# Mutations in an antibody Fv designed against a Pedobacter DUF3168 domain-containing protein

Target, a DUF3168 domain-containing protein from Pedobacter (residues unprefixed): MSDYKDVFDMVTDVRKLIDVPAITALLGTGARVEASIKSTGPSVKGIIVNGLSISNTADQIGFGNVNCYAPAISSTVNGKTVLLADQETLSNLAKAVKPLIDGIYMTDFRVWVESLPTITQDTDGSYFANMTYRYQSIQNNFNNI

Starting Fv (heavy chain H: and light chain L:, each numbered sequentially): VH: QVQLVQSGAEVKKPGSSVKVSCKASGGTFGINEASWVRQAPGQGLEWMGWILTYVEIPNYAQKFQGRVIITADESSNTAYMELNSLKSEDTAVYYCAKADEDILKIDRYNGFLLLGIWGQGTMVTVSS VL: DIVLTQTPLSLPVSLGDQASISCRSSQSLVDSDGNTLLHWYLQKPGQSPKLLIYKASTRFSGVPDRFSGSGSGTDFTLKISRVEAEDLGVYFCSQSLVGEEETFGAGTKLELK

Computed backbone of the complex, before any changes:
């Protein structure tokens, strides 16, 4: 029972696969790889890992999202300011993250990218590249007779 | 097991450049950084930078910013370190290194930049 | 940058002696998860460095149990319980604290008296 994963364990496992020196350098100062909620404002890059569900079975299967954020580009169209997705930055972040979680076999879990990145706008007007992951816990409880 | 094989020794004049190669053999760099560390004769180890080979994104130590160029060719499993405007103080053995895969399977978060696999080193001599 | 200060810089020994090498960090090497990101490398004469100890006290694969690492926060020690000829060389500590530039200590040369 102590070997079973909950959604928070799953999110922590996936976040730690992404939160490496290479990604820290790519994100830059003040940006973070975080669980569940982005603590920084829309002018700061970030990567958010969340969890949707995890099964309560012997081979636990879970799902969640990885959202790569980049500041919107301000542009002027007919005298009006509009916020546009920085597609190049979003794409570069997603391309750097995907191999870190896609087809990864750890000692006690496995992770795959379930859906490829799509660009989405958040409620505050910021943009992110969304990809989804599938997670499988690997449990071994043969020690009890 | 992955082995890192580096290019041979070089003798250079001040003001010139050197480019050292590091090829992964018996495997690939994968998602790991290829790191570069140098050692002047009789001196300690000095980190120069690394590159994410799979996306070819480098990171440089502040001391070498502007003089070092770290690149990779994923198709050939080879990382490169080029040092420009050479000075006599750049005389050193240049090593490439990478993280150990068994440690990364246990804890990737803390296993990056634990340099478990090293190349044989490349002696670069800068003399007038 | 995090400065790692090693003492002594040279440690003459006889085979079979105990040896103790110190590494002091200018700031704590404990991360937010409680891991201590201090590591030890050995460079034998004419060879590349090799990882010995990681996360202060964990021996790398194939490292004999006569090597042990200890310490916390800013003060760390590598001990060799009984020095053998193959242990001679230069010992480096290093740190890999996330958000900081990687650094090495200056090295401690373990050599015969």
């Amino acid at each position: 029972m102590s070997d079973y994963k909950d959604v928070f364990d799953m999110v922590t496992d996936v976040r730690k696969l992404i939160d490496v020196p290479a990604i820290t350098a790519l994100l830059g100062t003040g940006a973070r790889v975080e669980a569940s909620i982005k603590s920084t404002g829309p002018s700061v890059k970030g990567i958010i890992v969340n969890g949707l569900s995890i099964s309560n079975t012997a081979d636990q299967i879970g799902f969640g999202n990885v959202n790569c954020y980049a500041p919107a580009i301000s542009s002027t169209v007919n005298g009006k300011t509009v916020l546009l997705a920085d597609q190049e930055t979003l794409s570069n972040l997603a391309k750097a993250v995907k191999p870190l979680i896609d087809g990864i076999y750890m000692t006690d879990f496995r992770v795959w990218v379930e859906s490829l990145p799509t660009i989405t706008q958040d409620t505050d007007g910021s943009y992110f590249a969304n990809m989804t992951y599938r997670y499988q816990s690997i449990q071994n409880n043969f020690n009890n007779i | 097991q992955v082995q890192l094989v580096q290019s041979g020794a070089e003798v250079k004049k001040p003001g010139s450049s050197v480019k050292v190669s590091c090829k992964a053999s018996g495997g690939t760099f994968g998602i790991n950084e290829a790191s570069w560390v140098r050692q002047a004769p009789g001196q300690g180890l000095e980190w120069m930078g690394w590159i994410l080979t799979y996306v070819e994104i480098p990171n440089y130590a502040q001391k070498f910013q502007g003089r070092v160029i770290i690149t990779a060719d994923e198709s050939s499993n080879t990382a490169y370190m080029e040092l420009n405007s050479l000075k006599s103080e750049d005389t050193a053995v240049y090593y490439c290194a990478k993280a150990d895969e068994d440690i990364l399977k246990i804890d990737r978060y803390n296993g990056f930049l634990l340099l478990g696999i090293w190349g044989q080193g490349t002696m670069v001599t800068v003399s007038s | 940058d995090i400065v790692l200060t090693q003492t002594p810089l040279s440690l003459p020994v006889s085979l079979g002696d105990q040896a103790s090498i110190s590494c002091r960090s200018s700031q704590s090497l404990v991360d937010s998860d409680g891991n201590t990101l201090l590591h030890w490398y050995l460079q034998k004469p004419g060879q590349s460095p090799k990882l010995l100890i990681y996360k202060a006290s964990t021996r790398f694969s194939g490292v004999p149990d006569r090597f042990s690492g200890s310490g916390s926060g800013t003060d760390f020690t590598l001990k060799i319980s009984r020095v053998e000829a193959e242990d001679l060389g230069v010992y480096f500590c290093s740190q890999s604290l996330v958000g900081e530039e990687e650094t090495f200590g200056a090295g401690t040369k373990l050599e015969l008296k």

All structures and changes in binding described here were computational predictions, not measurements.

## Trial 1: H:A34V and H:F112Y

With H:A34V in CDR-H1 and H:F112Y in CDR-H3, the Fv was predicted to bind better than the starting design. Position H:34 had no stable target contact as either alanine or valine. H:Phe112 had rested against target Val20 and Pro21, whereas the more polar tyrosine retained only Pro21. These contacts did not explain the gain, and neither mutation could be credited alone. Both were carried forward into the baseline, the best design so far.

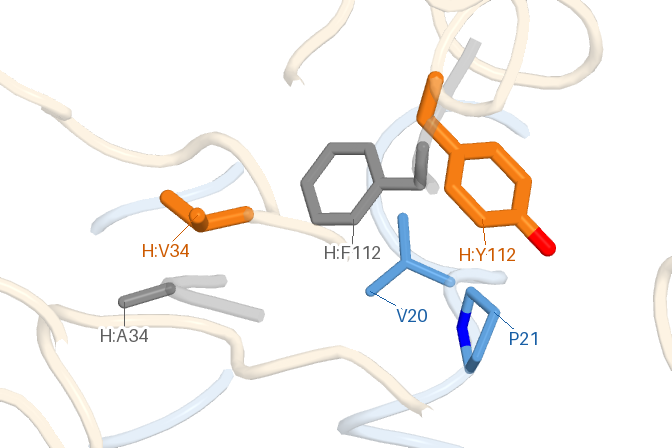
H:F112Y and H:A34V with target Val20 and Pro21, showing old side chains in gray, new ones in orange and target residues in blue. Throughout, dashed lines are the polar contacts of just the one model drawn; the discussion ignores those that don't recur across predictions.

## Trial 2: H:D107I

H:D107I, in CDR-H3, was predicted to bind much worse and was discarded. The aspartate had only grazed target Met106, yet the isoleucine variant could not be placed reliably on the target. The carboxylate may have supported the loop's shape or solvation in a way a branched hydrocarbon could not.

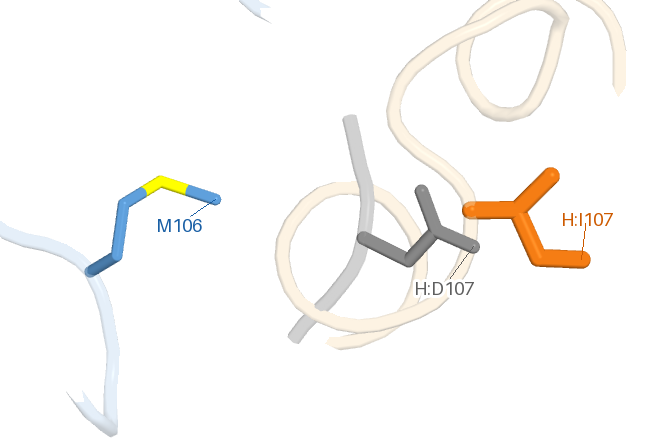
H:D107I near target Met106, with the variant overlaid on the earlier design's pose.

## Trial 3: H:Y54F and H:R108G

Predicted binding was far worse after H:Y54F and H:R108G, so the baseline stood. In CDR-H2, H:Tyr54 had hydrogen-bonded to the backbone of target Ala96 and packed against Pro99 and Leu100. In CDR-H3, H:Arg108 had hydrogen-bonded to the backbones of Leu17 and Leu100. The mutations removed both side-chain donors, plausibly explaining why no dependable binding orientation emerged, although their effects were not separated.

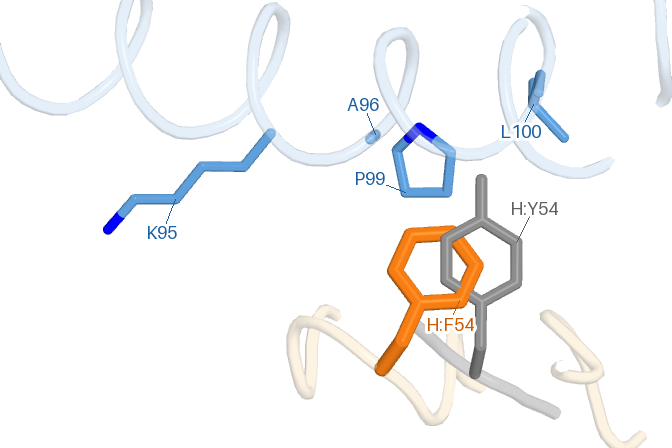
H:Y54F beside target Lys95, Ala96, Pro99 and Leu100.

## Trial 4: H:W50F

The CDR-H2 mutation H:W50F was predicted to bind better and joined the baseline. Tryptophan had covered the helical target residues Pro21 and Ala22, while phenylalanine touched only Pro21. The smaller ring may have fitted more comfortably while preserving aromatic packing against the proline.

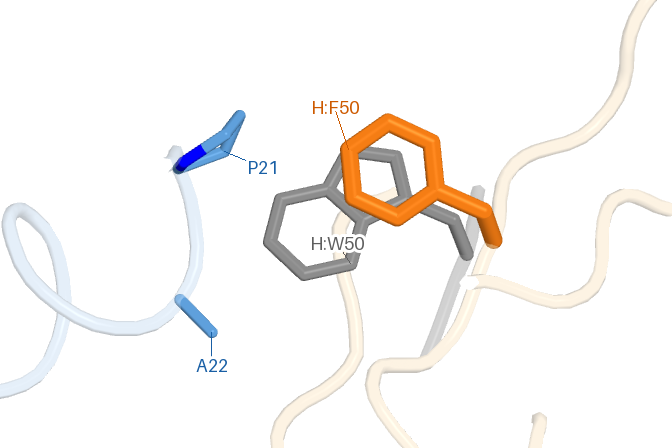
H:W50F beside target Pro21 and Ala22.

## Trial 5: H:L104Q and L:E101S

Combining H:L104Q in CDR-H3 with L:E101S in CDR-L3 gave an Fv predicted to bind worse, and neither was kept. Leucine and glutamine at H:104 both merely brushed target Met106, and neither residue at L:101 engaged the target consistently. The contacts offered no explanation.

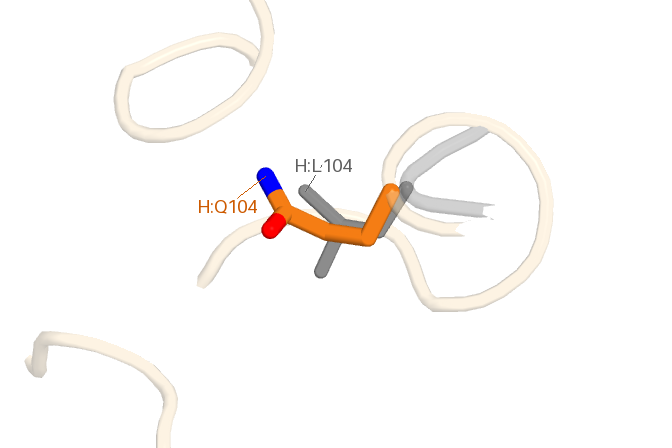
H:L104Q, with no target residue close enough to be drawn.

## Trial 6: L:G99A

L:G99A, in CDR-L3, was predicted to bind far worse and was dropped. Glycine had made no lasting target contact, whereas alanine packed against target Pro21. The added methyl may have crowded a proline already met by H:Phe50 and H:Tyr112, or the loop may have needed glycine's backbone freedom.

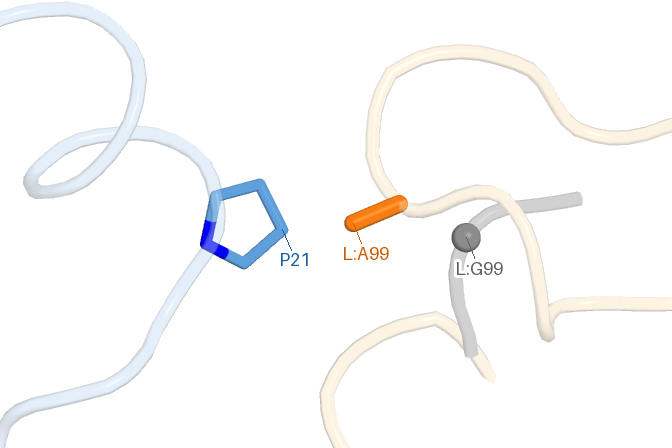
L:G99A beside target Pro21.

## Trial 7: H:I106T and H:Y109K

The CDR-H3 pair H:I106T and H:Y109K was set aside because it was predicted to bind much worse. H:Ile106 had lightly touched target Met106 and Thr107, and H:Tyr109 had packed against Lys16 and Asp19. Both replacements reduced hydrophobic surface, but the variant's placement was too uncertain to reveal new contacts.

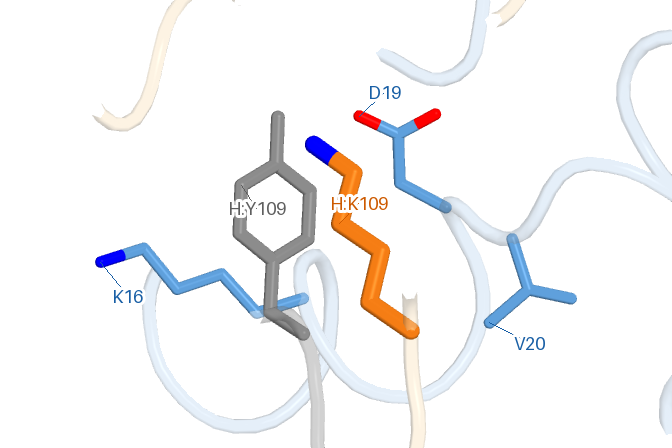
H:Y109K beside target Lys16, Asp19 and Val20.

## Trial 8: H:Y109K

On its own, H:Y109K was also predicted to bind far worse, leaving the baseline unchanged. The tyrosine's packing against target Lys16 and Asp19 gave way to an unresolved binding mode. A flexible lysine probably could not replace the broad ring, and its positive charge may have been unwelcome near Lys16.

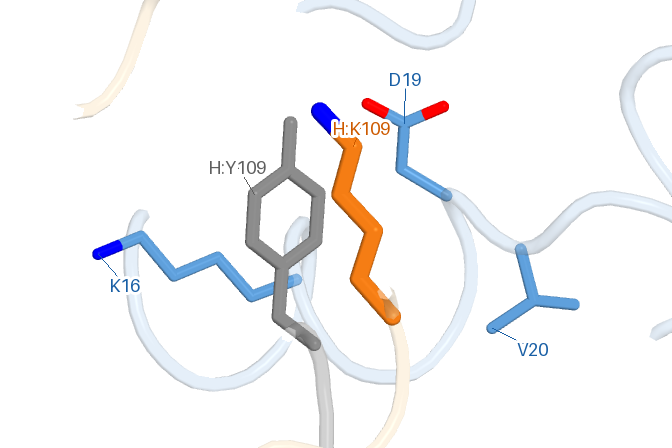
H:Y109K with target Lys16, Asp19 and Val20.

## Trial 9: H:Y54K and H:I106A

A variant carrying H:Y54K and H:I106A was predicted to bind much worse and was not retained. H:Lys54 only skimmed target Pro99, losing the tyrosine's hydrogen bond to Ala96 and its packing along that helix. H:Ala106 kept a marginal contact with Thr107 but none with Met106. H:Ile31 also lost Pro99, and H:Arg108 stopped packing against Leu100. Removal of the ring seemed the likelier cause, though it was not isolated.

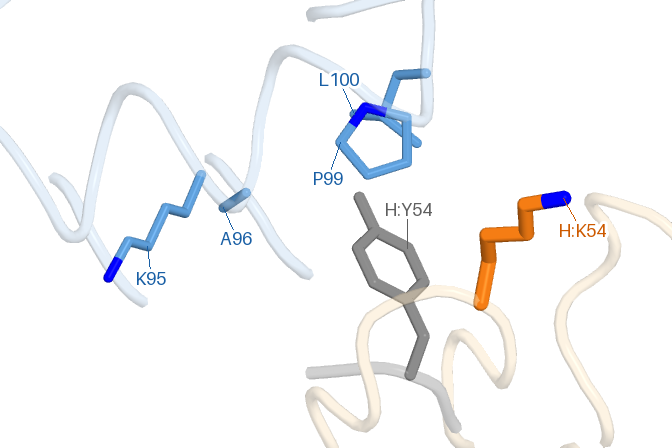
H:Y54K beside target Lys95, Ala96, Pro99 and Leu100.

## Trial 10: H:I31L and H:R108V

H:I31L in CDR-H1, together with H:R108V, made predicted binding far worse, and both were discarded. H:Leu31 kept target Pro99 but lost the isoleucine's contact with Leu100. H:Val108 packed against Leu17 and Met106, but its short, nonpolar side chain could not reproduce arginine's hydrogen bonds to Leu17 and Leu100. An added hydrogen bond from the H:Lys105 backbone to Thr107 apparently did not compensate.

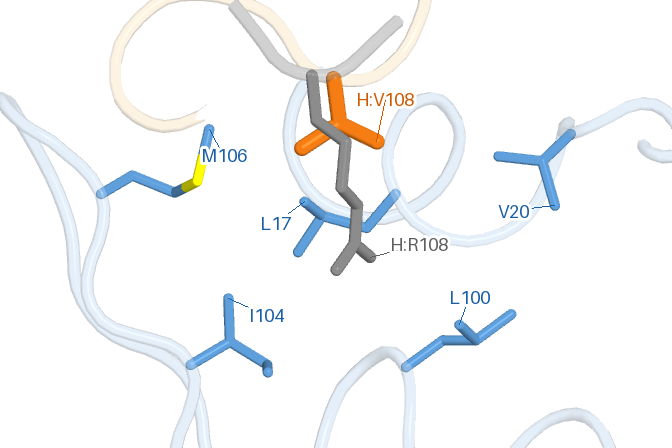
H:R108V among target Leu17, Val20, Leu100, Ile104 and Met106.

## Trial 11: H:N59F and H:Y109K

With H:N59F in CDR-H2 and H:Y109K, the Fv was predicted to bind much worse, and the baseline was retained. H:Asn59 had lacked a persistent target contact, and no trustworthy complex emerged to show what phenylalanine did. Losing H:Tyr109 from target Lys16 and Asp19 had already produced such a result alone.

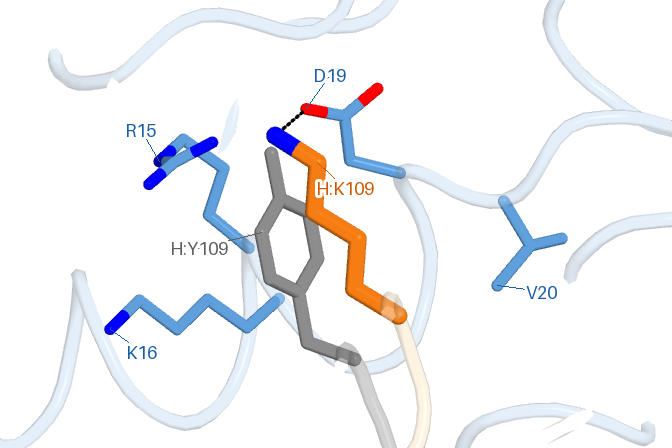
H:Y109K beside target Arg15, Lys16, Asp19 and Val20.

## Trial 12: H:L104Q and L:E100L

Pairing H:L104Q with L:E100L in CDR-L3 gave a design predicted to bind far worse, which was not adopted. H:104 still only grazed target Met106, and L:100 had no stable target contact before or after. H:Phe50 gained packing against Ala22 and H:Arg108 against Val20, so the contacts did not account for the decline.

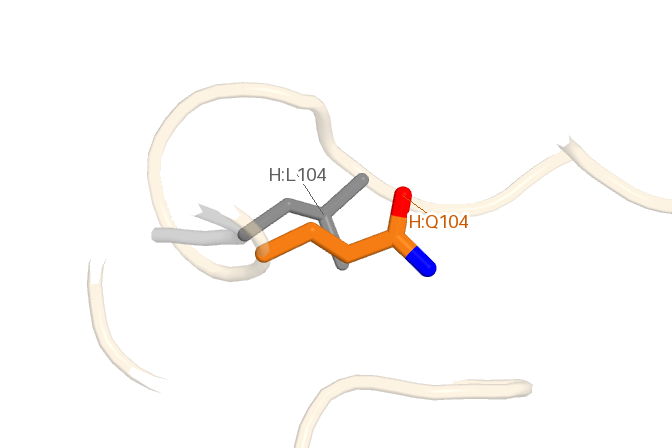
H:L104Q, with no target residue within drawing range.

## Trial 13: H:L104Q

H:L104Q alone was predicted to bind worse and was left out. Its faint contact with target Met106 was unchanged, so leucine may instead have supported CDR-H3 through hydrophobic packing within the Fv. By comparison, L:E101S appeared to have added little to the loss in trial 5, whereas L:E100L probably deepened it in trial 12.

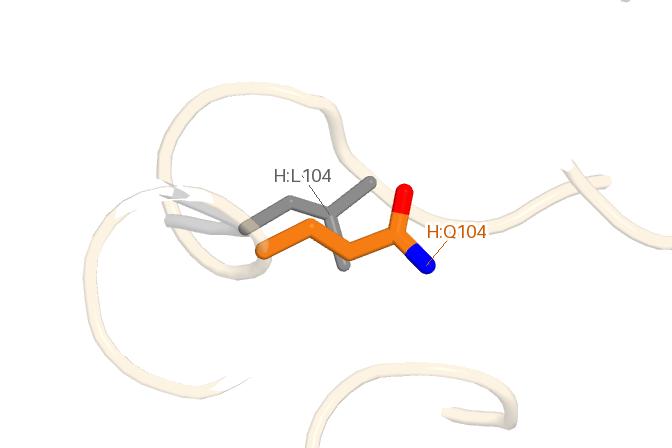
H:L104Q, shown without target residues because none was close enough.

## Trial 14: H:Y109K and L:G99A

Together, H:Y109K and L:G99A were predicted to bind much worse, so the baseline held. H:Lys109 formed a salt bridge with target Asp19 but lacked the tyrosine's packing against Lys16, and L:Ala99 again met Pro21. Ala22 gained contacts from H:Glu33, including a hydrogen bond, and from H:Phe50, while losing H:Ile57. Even the new charge pair did not appear to offset two individually unfavorable mutations.

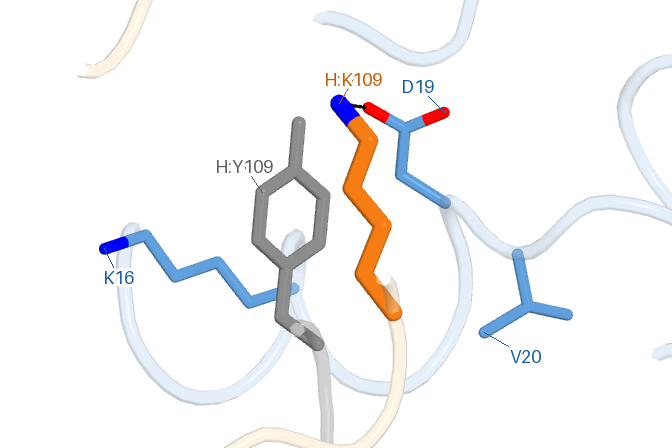
H:Y109K near target Lys16, Asp19 and Val20.

## Trial 15: H:R108Y

Predicted binding became far worse with H:R108Y, which was not carried forward. Tyrosine packed against target Leu17 and Val20 but made neither of arginine's backbone hydrogen bonds. H:Tyr54 also lost its hold on Ala96, although H:Leu52 reached Leu100, H:Val55 reached Pro99 and H:Lys105 added a hydrogen bond to Thr107. Together with the glycine and valine variants, this suggested that the site needed arginine's reach and multiple donors more than bulk.

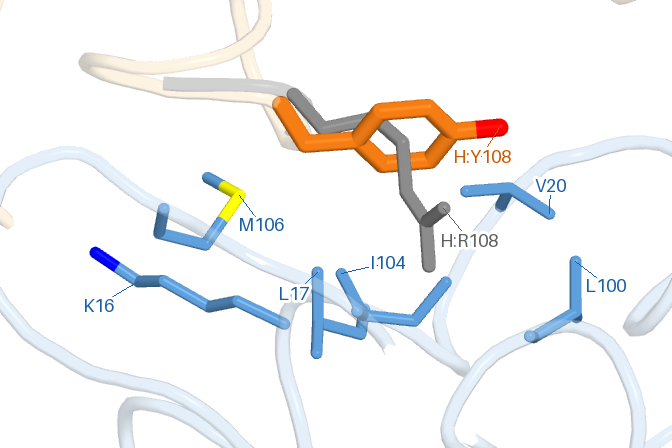
H:R108Y among target Lys16, Leu17, Val20, Leu100, Ile104 and Met106.

## Trial 16: H:I106D and H:Y109K

H:I106D with H:Y109K was predicted to bind much worse and was discarded. The mutations put charges where isoleucine had brushed target Met106 and Thr107 and tyrosine had covered Lys16 and Asp19. No reliable binding orientation was found, as with H:Y109K alone, so the aspartate's own effect remained unknown.

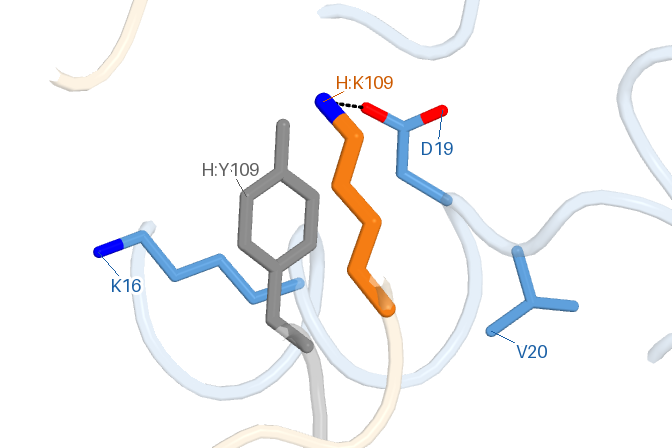
H:Y109K alongside target Lys16, Asp19 and Val20.

## The best design and the target's preferences

The best design, from trial 4, carried H:A34V, H:W50F and H:F112Y. It was predicted to bind far better than the starting Fv, with moderate confidence in the modelled interface.

Final Fv: VH: QVQLVQSGAEVKKPGSSVKVSCKASGGTFGINEVSWVRQAPGQGLEWMGFILTYVEIPNYAQKFQGRVIITADESSNTAYMELNSLKSEDTAVYYCAKADEDILKIDRYNGYLLLGIWGQGTMVTVSS VL: DIVLTQTPLSLPVSLGDQASISCRSSQSLVDSDGNTLLHWYLQKPGQSPKLLIYKASTRFSGVPDRFSGSGSGTDFTLKISRVEAEDLGVYFCSQSLVGEEETFGAGTKLELK

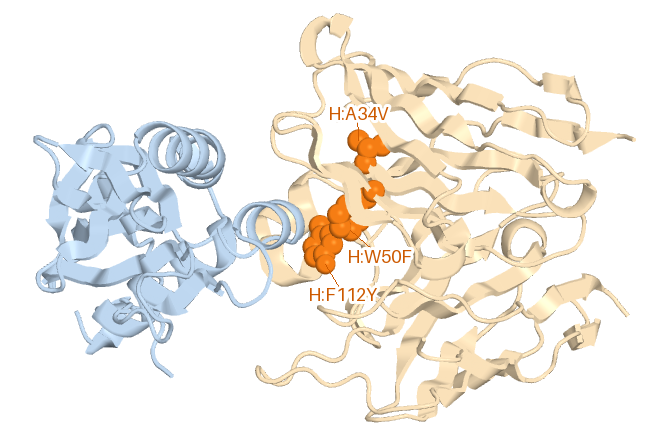
The whole final complex, with the target in pale blue, the Fv in pale orange and side chains differing from the start as orange spheres.

The predictions favored hydrophobic packing on the target's helices, anchored by hydrogen bonds to its backbone. The best-supported requirements were arginine at H:108, bridging Leu17 and Leu100, and tyrosine at H:109, lying against Lys16 and Asp19. Tyrosine at H:54 also appeared important, bonding to Ala96 and sharing Pro99 and Leu100 with H:Ile31, though neither was mutated alone. Around Pro21, the predictions preferred phenylalanine to tryptophan at H:50, accommodated tyrosine at H:112 and favored glycine at L:99.

The remaining contacts were not tested by mutation: aliphatic H:Leu52, H:Val55 and H:Ile57 covered Ala22, Ala96 and Leu26, the H:Lys105 backbone paired with that of Thr107, and L:Asp33 formed a salt bridge with Lys16.

The predictions argued against trading the H:109 ring for lysine, removing the H:108 hydrogen bonds or adding a methyl at L:99. They also favored keeping H:Leu104 and H:Asp107 despite their minimal contact with the target.